Side-chain swaps in a nanobody against an isochorismatase family protein

A protein surface rich in carboxylates and exposed backbone is comfortable in water, and a binder that covers it must make up for the water it displaces. This was the problem posed by a site on an isochorismatase family protein from Fusobacterium nucleatum subsp. polymorphum, where acidic loops lay beside strands and helices bearing both polar and nonpolar side chains.

The target sequence was: MQHFSRDEKGLLFKEEDREFQNGFEPLRNEIVFQKNVNSAFIGTGLEKYLKDNSIDTLFIVGVSLPHCVSTTVRMASNLGFDITLIEDATISFEITDYFTGEKLSPEDVHRYNISALNEEFCKVINTEAFLNNY

The binder, a 114-residue nanobody, started as: QVQLVESGGGLVQAEGSLRLSCLVSGDIFSTARLGWYRQAPGKQREFVARIFSSGNTNYADSVRGRFTISKDNSKKTLYLQMGSLQPEDTAVYYCRLNDLGIYWGQGTQVTVSS

Structure prediction before any mutation:
């Protein structure tokens, strides 16, 4: 679902009933928060935890990109956190085009939603860049 | 070897203005996320403003409308234009760069007198 980190110490966040992504297993300082809405910040104590621990830099992963991940990225950005989103560690699903009634492929849904977040709310990278630099 | 050097801090009267500069060594300036943070005595460091490589900006609520972040890629310099300064803006201001790694400057003191 979501992965939070600051330098060598980080926070890995897993949505209830979901498994961790490959390559993003919990680190020693990471805590799993349970959430009840589309934002990881509402009802979870996450903002308080991050601020109490002076964490200002977050890496975010999870499912689904257009909904929970997007909401969390946007909220974290508004709260002043420096966000890096790992795009290939998120998943988008097929949806119905509101205007045409036709199916929008997971790839198109992903592409447009990633593009809407990048350089506005976060910096987008892929897993390879993450593993080679972090 | 990325180094960040802040300048432009000092003492200023309330309602005054000040411009901070941050000179960045290295080739990553134009691709980096750049920002300003500040730390008042006895408080945690807090976000002030950010500029993405695209030119898009983000501000803390406490400074929105009073401060302007900008950059000059040819001079590899990040700026913070601070207006309508208040005593609460008194802090050490830090330049920050993030481009597949995080770099901080040493900080420059801004003191706003009443």
């Amino acid at each position: 679902m979501q992965h939070f980190s600051r330098d060598e110490k980080g926070l890995l966040f897993k949505e209830e009933d979901r498994e961790f992504q490959n390559g993003f297993e919990p680190l020693r300082n990471e805590i799993v928060f349970q959430k009840n809405v589309n934002s990881a910040f509402i009802g979870t104590g996450l903002e308080k935890y991050l601020k109490d621990n002076s964490i200002d830099t977050l890496f975010i992963v999870g499912v689904s990109l257009p909904h929970c991940v997007s909401t969390t990225v946007r909220m974290a950005s508004n709260l002043g956190f420096d966000i890096t989103l790992i795009e290939d560690a998120t998943i988008s699903f097929e949806i119905t085009d509101y205007f045409t009634g036709e199916k929008l492929s997971p790839e198109d849904v992903h592409r447009y939603n990633i593009s809407a977040l990048n350089e506005e709310f976060c910096k987008v990278i892929n897993t390879e860049a993450f593993l080679n630099n972090y | 070897q990325v180094q960040l050097v802040e300048s432009g801090g000092g003492l200023v009267q309330a309602e005054g203005s000040l411009r901070l500069s941050c000179l960045v060594s290295g080739d990553i300036f134009s691709t980096a996320r750049l920002g300003w943070y500040r730390q008042a005595p006895g408080k945690q460091r807090e976000f002030v403003a950010r500029i993405f490589s695209s030119g898009n900006t983000n501000y803390a609520d406490s400074v929105r409308g009073r401060f302007t972040i900008s950059k000059d890629n040819s001079k590899k310099t990040l700026y913070l234009q601070m207006g309508s300064l208040q005593p609460e803006d008194t802090a050490v201001y830090y330049c920050r760069l993030n481009d597949l790694g995080i770099y901080w400057g040493q900080g420059t003191q801004v003191t706003v007198s009443s």

All structures and effects on binding were computed, and none was tested experimentally. Residues were numbered sequentially along each chain, without an antibody numbering scheme. At each step, a script made one or more swaps in the current lead, the best binder design up to that point.

Step 1 made N56L in CDR2, where the asparagine hydrogen-bonded to target E120 and the backbone of target E119. The variant was predicted to lose affinity and was set aside. Leucine only rested against target E120, and the backbone bonds from binder S53 and S54 to target E119 disappeared. The small amide probably helped hold CDR2 against this acidic loop.

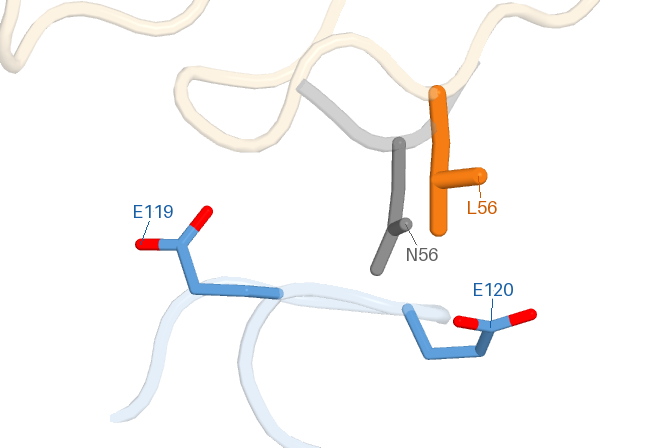
N56L is shown with target E119 and E120, with the old side chain in gray, the new one in orange and target residues in blue. These views use one predicted model apiece and draw its polar contacts as dashes; the text follows the consensus of the predictions, so the two can differ.

Step 2, R33A, replaced a CDR1 arginine that formed a salt bridge with target D82, hydrogen-bonded to target T84 and the I83 backbone, and lay against target K123. The swap left predicted binding about as it was and was not kept. Alanine made no lasting contact, but new hydrogen bonds may have compensated, from the binder T31 backbone to target K123 and from binder N98 to target T84 and Y134.

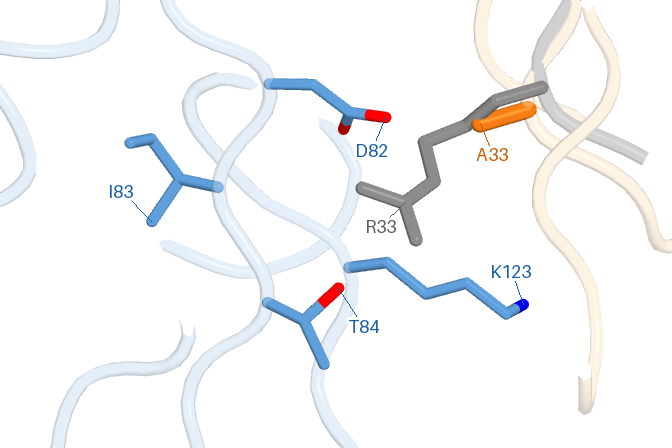
R33A is shown with target D82, I83, T84 and K123.

Step 3, F52L, exchanged the CDR2 ring that lay across target E119, E120, F121 and C122. It was computed to be affinity-neutral, and the current lead stood. Leucine had no stable partner, and the nanobody shifted, bringing binder Y37 to target D56 and binder N98 and I102 to target Y134. These contacts perhaps offset the loss of the ring.

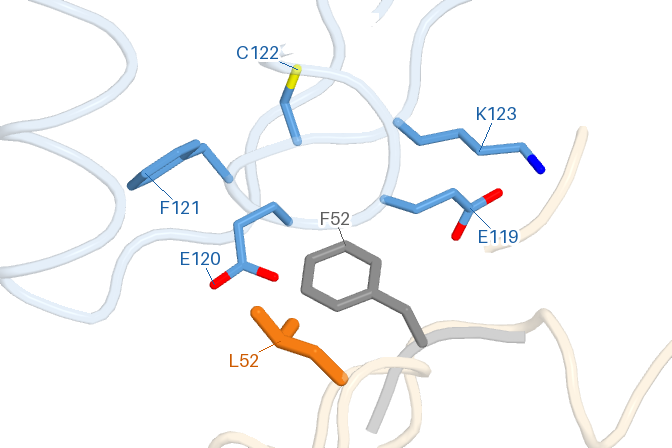
F52L is shown beside target residues E119 through K123.

Step 4, N58L/N98R, altered a CDR2 asparagine hydrogen-bonded to target S77 and a CDR3 asparagine hydrogen-bonded to target D82. The variant was predicted to lose much affinity and was dropped. It could not be placed reliably on the target, so contacts offered no explanation.

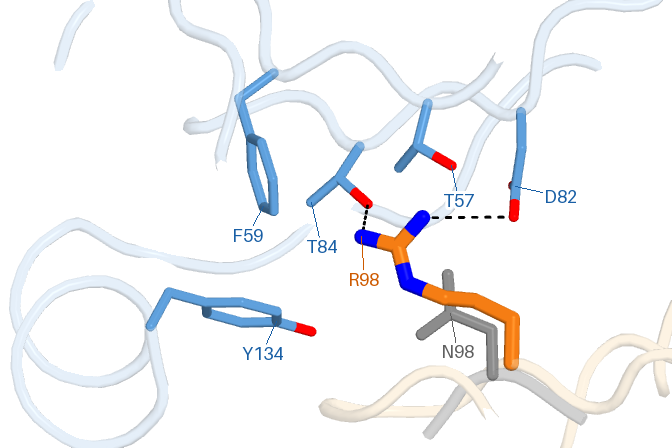
N98R is shown with target T57, F59, D82, T84 and Y134.

Step 5 made R50W/G101R. Binder R50, in CDR2, hydrogen-bonded to the backbone of target G80 and leaned on target D82, while binder G101, in CDR3, grazed target Y134. The pair greatly weakened modelled binding and was discarded. No dependable arrangement of the complex emerged. Losing a positive charge beside target D82 was a possible cause, though neither swap was isolated.

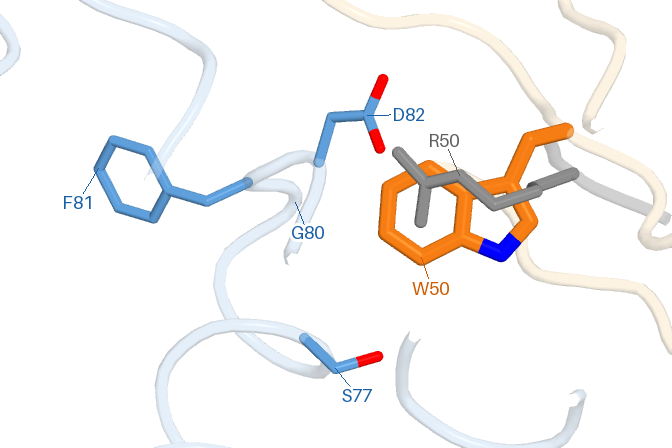
R50W is shown with target S77, G80, F81 and D82.

Step 6, R50F/S54I, changed the same arginine along with a CDR2 serine that touched and hydrogen-bonded to target E119. It was computed to be strongly affinity-reducing and was not retained. The binding geometry was uncertain, but two nonpolar side chains may have been poor substitutes for hydrogen-bond donors on so polar a surface.

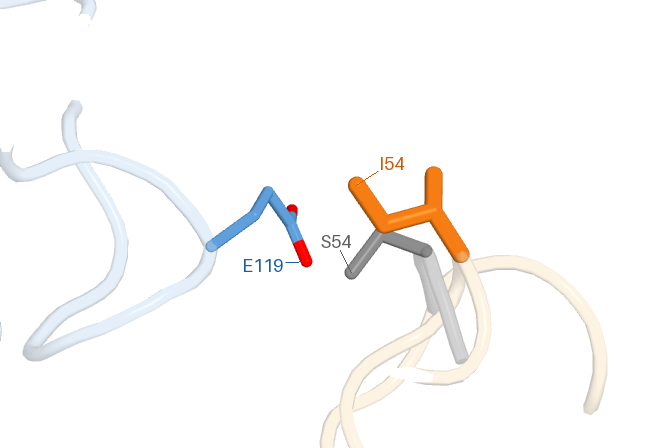
S54I is shown near target E119, with the variant laid onto the earlier design's pose.

Step 7 made L100K/G101L in CDR3, where the leucine rested on target N133 and the glycine skimmed target Y134. The variant was predicted to gain affinity and became the current lead. Lysine still lay against target N133, the new leucine found no steady partner, and binder Q44 lost its hydrogen bond to target S54. These contacts did not explain the gain, and neither swap could be credited alone.

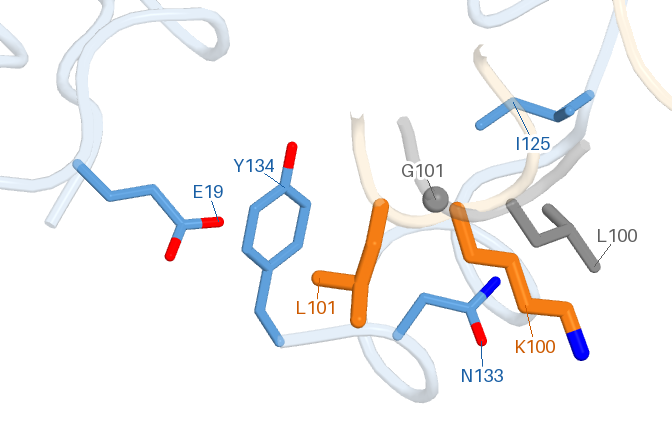
L100K/G101L is shown with target E19, I125, N133 and Y134.

Step 8 made R50L/F52D. The arginine now bonded to the backbones of target G80 and F81 while touching D82, and the phenylalanine covered target E119 through C122. The swaps sharply weakened predicted binding and were dropped. No trustworthy placement was found. Removing a positive charge and adding a negative one plausibly suited this acidic surface poorly.

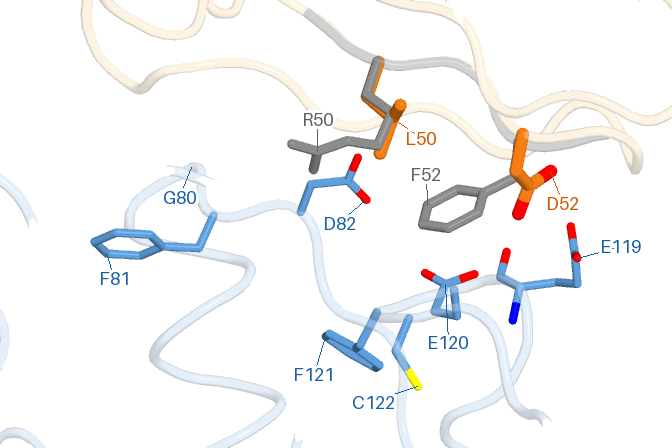
R50L/F52D is shown with target G80 through D82 and E119 through C122, with the variant laid onto the earlier design's pose.

Step 9, S53E/L101G, replaced a CDR2 serine that bonded to target E119 through backbone and side chain, and returned the unengaged binder L101 to glycine. It was computed to be affinity-enhancing, so the current lead now carried S53E/L100K. Binder E53 kept the backbone bond but put its charge near that of target E119, and the glycine again brushed target Y134. Since like charges repel, the contacts gave no clear reason for the gain, which could have come from either swap.

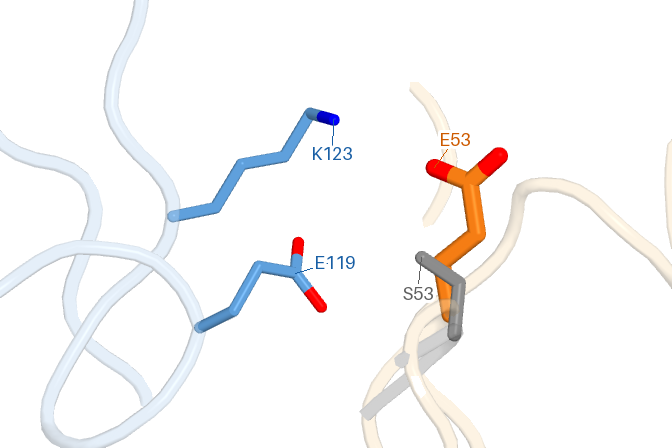
S53E is shown with target E119 and K123.

Step 10, S54R/I102F, changed a serine bonded to target E119 and a CDR3 isoleucine resting on target T57. The variant was expected to keep roughly the affinity of the current lead and was not adopted. Arginine formed a salt bridge with target E120, and phenylalanine reached target T57, F59 and Y134. The nanobody also moved, giving up contacts with target K51, G80 and F81, so gains and losses may have cancelled.

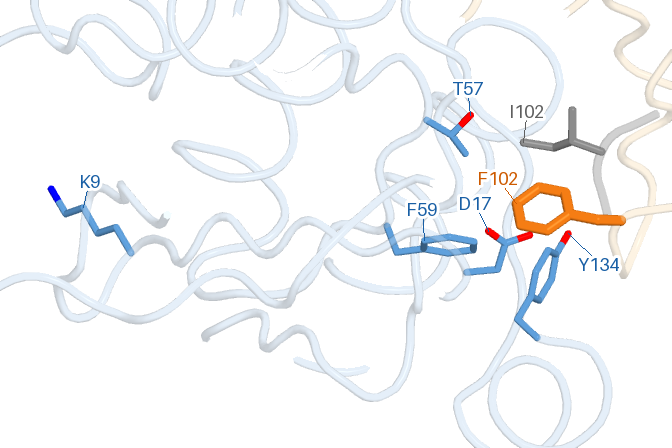
I102F is shown with target K9, D17, T57, F59 and Y134.

Step 11, F52G, removed the side chain then touching target E119, E120 and C122. This greatly weakened modelled binding, and the current lead was unchanged. Glycine scarcely reached target E119, and in the shifted complex binder R33 left target I83 and T84 while binder R50 no longer leaned on D82. Since leucine had been tolerated without steady contact, nonpolar bulk here may have mattered for supporting CDR2, which glycine would make more flexible.

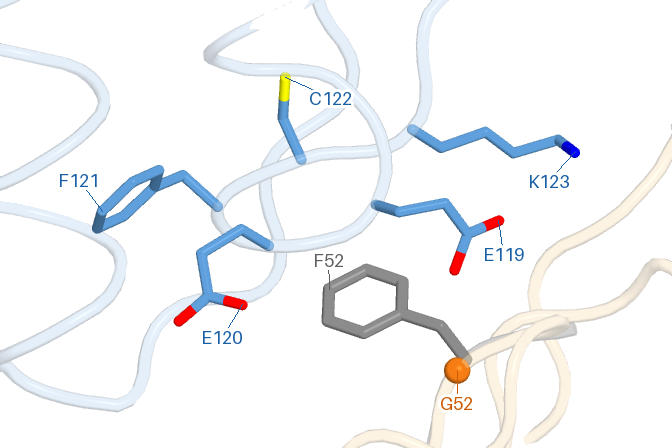
F52G is shown beside target residues E119 through K123.

Step 12, F52Q/N56G, replaced that ring and the asparagine bonded to target E119 and E120. The pair was computed to be strongly affinity-reducing and was set aside. Glutamine lay against target E119 alone, and glycine hardly met it. The combined loss of packing and hydrogen bonds probably loosened the hold on the acidic loop.

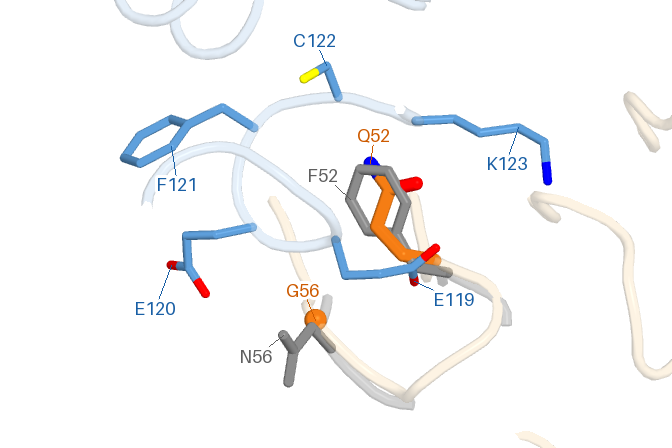
F52Q/N56G is shown beside target residues E119 through K123.

Step 13, R33F/I102Q, changed the arginine that engaged target D82, I83, T84 and K123, and the isoleucine on target T57. The variant was predicted to lose a great deal of affinity and was discarded. Phenylalanine touched target D82 and K123 without polar bonds, and glutamine hydrogen-bonded to target T57. Binder R96 lost its salt bridge to target D56, and binder R50 its contact with D82. As R33A had been tolerated, these wider disturbances seemed a likelier cause than the absence of binder R33 itself.

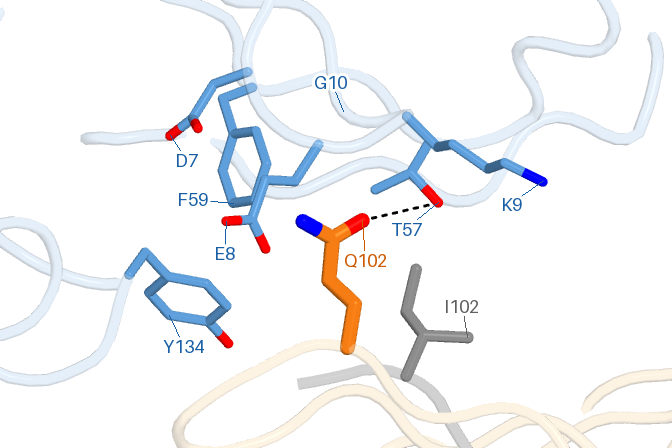
I102Q is shown with target D7, E8, K9, G10, T57, F59 and Y134.

Step 14, N58E/K100R, replaced an asparagine then bonded to the backbone of target E120 and a lysine lying on target N133 and Y134. The swaps severely weakened predicted binding and were not kept. The complex was too uncertain for contacts to be read, although another carboxylate near target E120 might have been repelled.

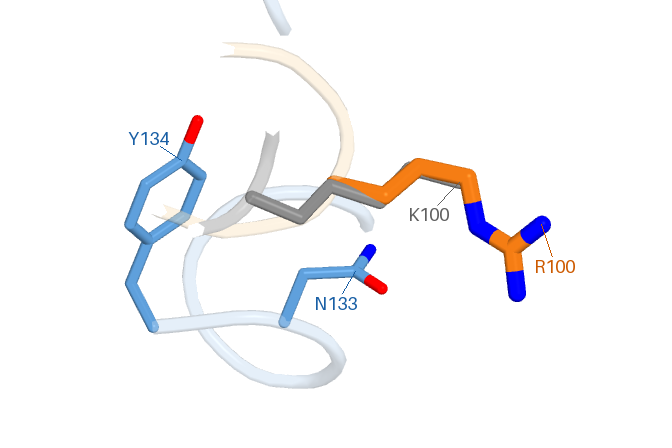
K100R is shown with target N133 and Y134.

Step 15, N56Q/I102L, lengthened the amide bonded to target E119 and E120 and moved the branch point of the side chain on target T57. It was computed to be affinity-reducing, and the current lead stood. Glutamine touched target E119 without the former hydrogen bonds, and leucine only grazed target E8 and T57. Even these conservative swaps apparently spoiled the fit, despite a new salt bridge from binder R45 to target D56.

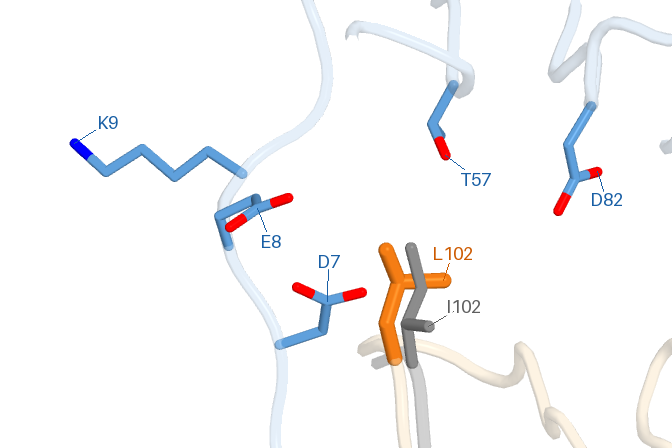
I102L is shown with target D7, E8, K9, T57 and D82.

Step 16, N56R/N58L, exchanged the CDR2 asparagines that between them bonded to target E120 and the backbone of E119 and E120. The variant was predicted to lose affinity and was dropped. Arginine made a salt bridge with target E120, leucine scarcely met target S77, and binder F52 lost its contact with E120. Charge pairing seemingly could not replace the close fit of the short amides.

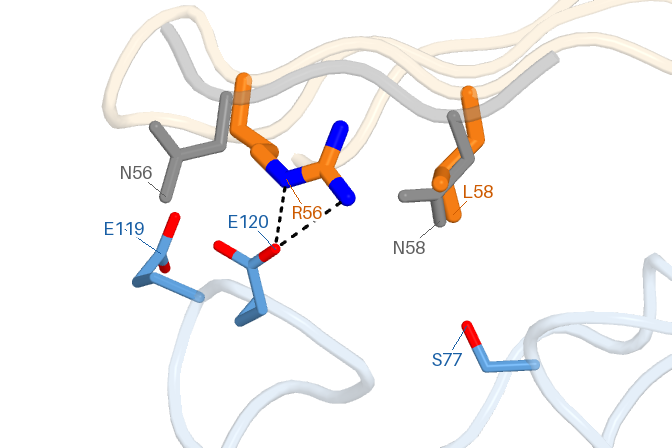
N56R/N58L is shown with target S77, E119 and E120.

Step 17, K100W, replaced the CDR3 lysine resting on target N133 and Y134. The swap strengthened predicted binding and was carried into the current lead. Tryptophan kept those partners and also reached target I125 and A129. Its broad ring probably covered a nonpolar patch that neither leucine nor lysine had spanned.

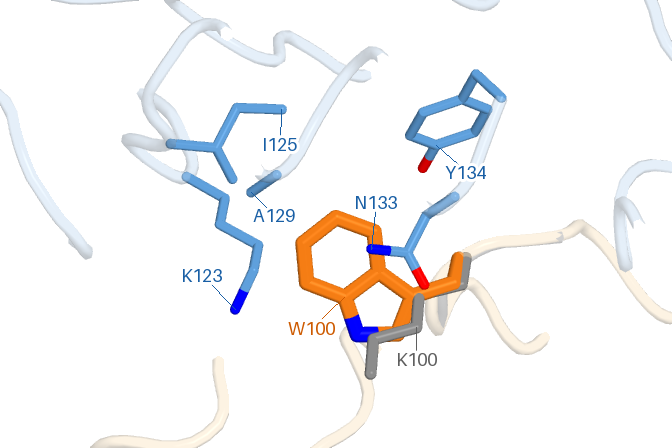
K100W is shown with target K123, I125, A129, N133 and Y134.

Step 18, R50Y/Y103F, changed the arginine engaging target G80, F81 and D82, and a CDR3 tyrosine with no lasting target contact. It was computed to be strongly affinity-reducing and was not retained. Binder Y50 hydrogen-bonded to target S77 instead, and binder N58 moved from the backbone of target E120 to that of S77. Loss of the arginine was the likelier cause, in keeping with its other replacements.

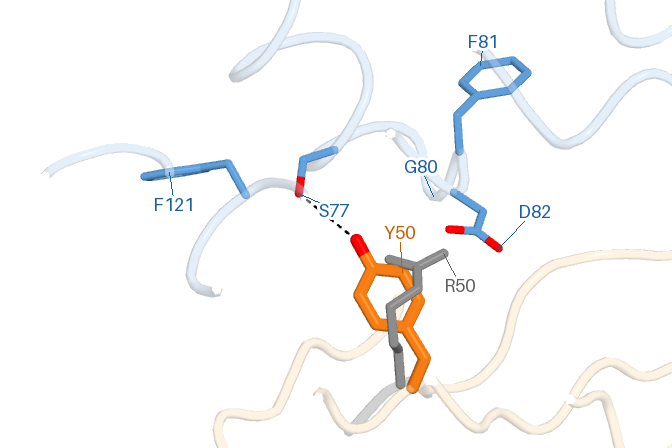
R50Y is shown with target S77, G80, F81, D82 and F121.

The best design overall came from step 17 and differed from the start by S53E/L100W. Its interface was modelled with confidence, and it was predicted to bind far better than the starting nanobody.

Its sequence was: QVQLVESGGGLVQAEGSLRLSCLVSGDIFSTARLGWYRQAPGKQREFVARIFESGNTNYADSVRGRFTISKDNSKKTLYLQMGSLQPEDTAVYYCRLNDWGIYWGQGTQVTVSS

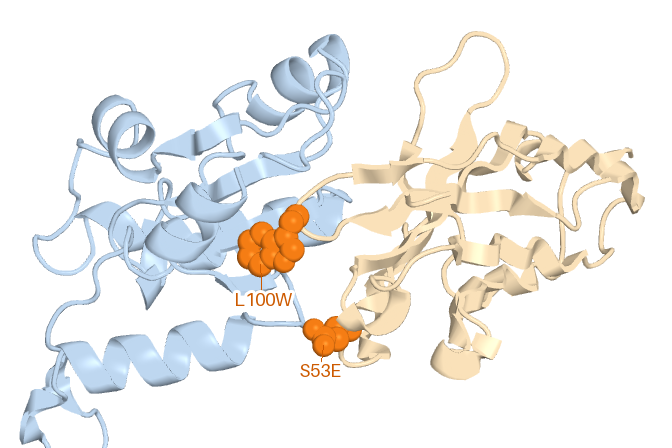
The whole final complex is shown with the target in pale blue, the binder in pale orange and the side chains that differ from the start as orange spheres.

Taken together, the predictions favored a binder with arginine at position 50, bonding to the backbone of target G80 and F81 beside D82. Every variant lacking it fared far worse, although each carried a second swap. Binder R96 and N98 also engaged target D82, but R96 was never varied and N98 never alone, while binder R33 could give way to alanine. Against the target loop from E119 to C122, the predictions favored a bulky nonpolar residue at binder position 52 and asparagine at 56, with less direct support for asparagine at 58. In CDR3 they favored tryptophan at 100, covering target I125, A129, N133 and Y134. Glutamate at binder position 53 was accommodated, but its own contribution was never isolated. The changes to avoid, by these predictions, were replacing binder R50, stripping position 52 of its nonpolar bulk, and trading the short CDR2 amides for longer or nonpolar side chains, even when a new salt bridge resulted.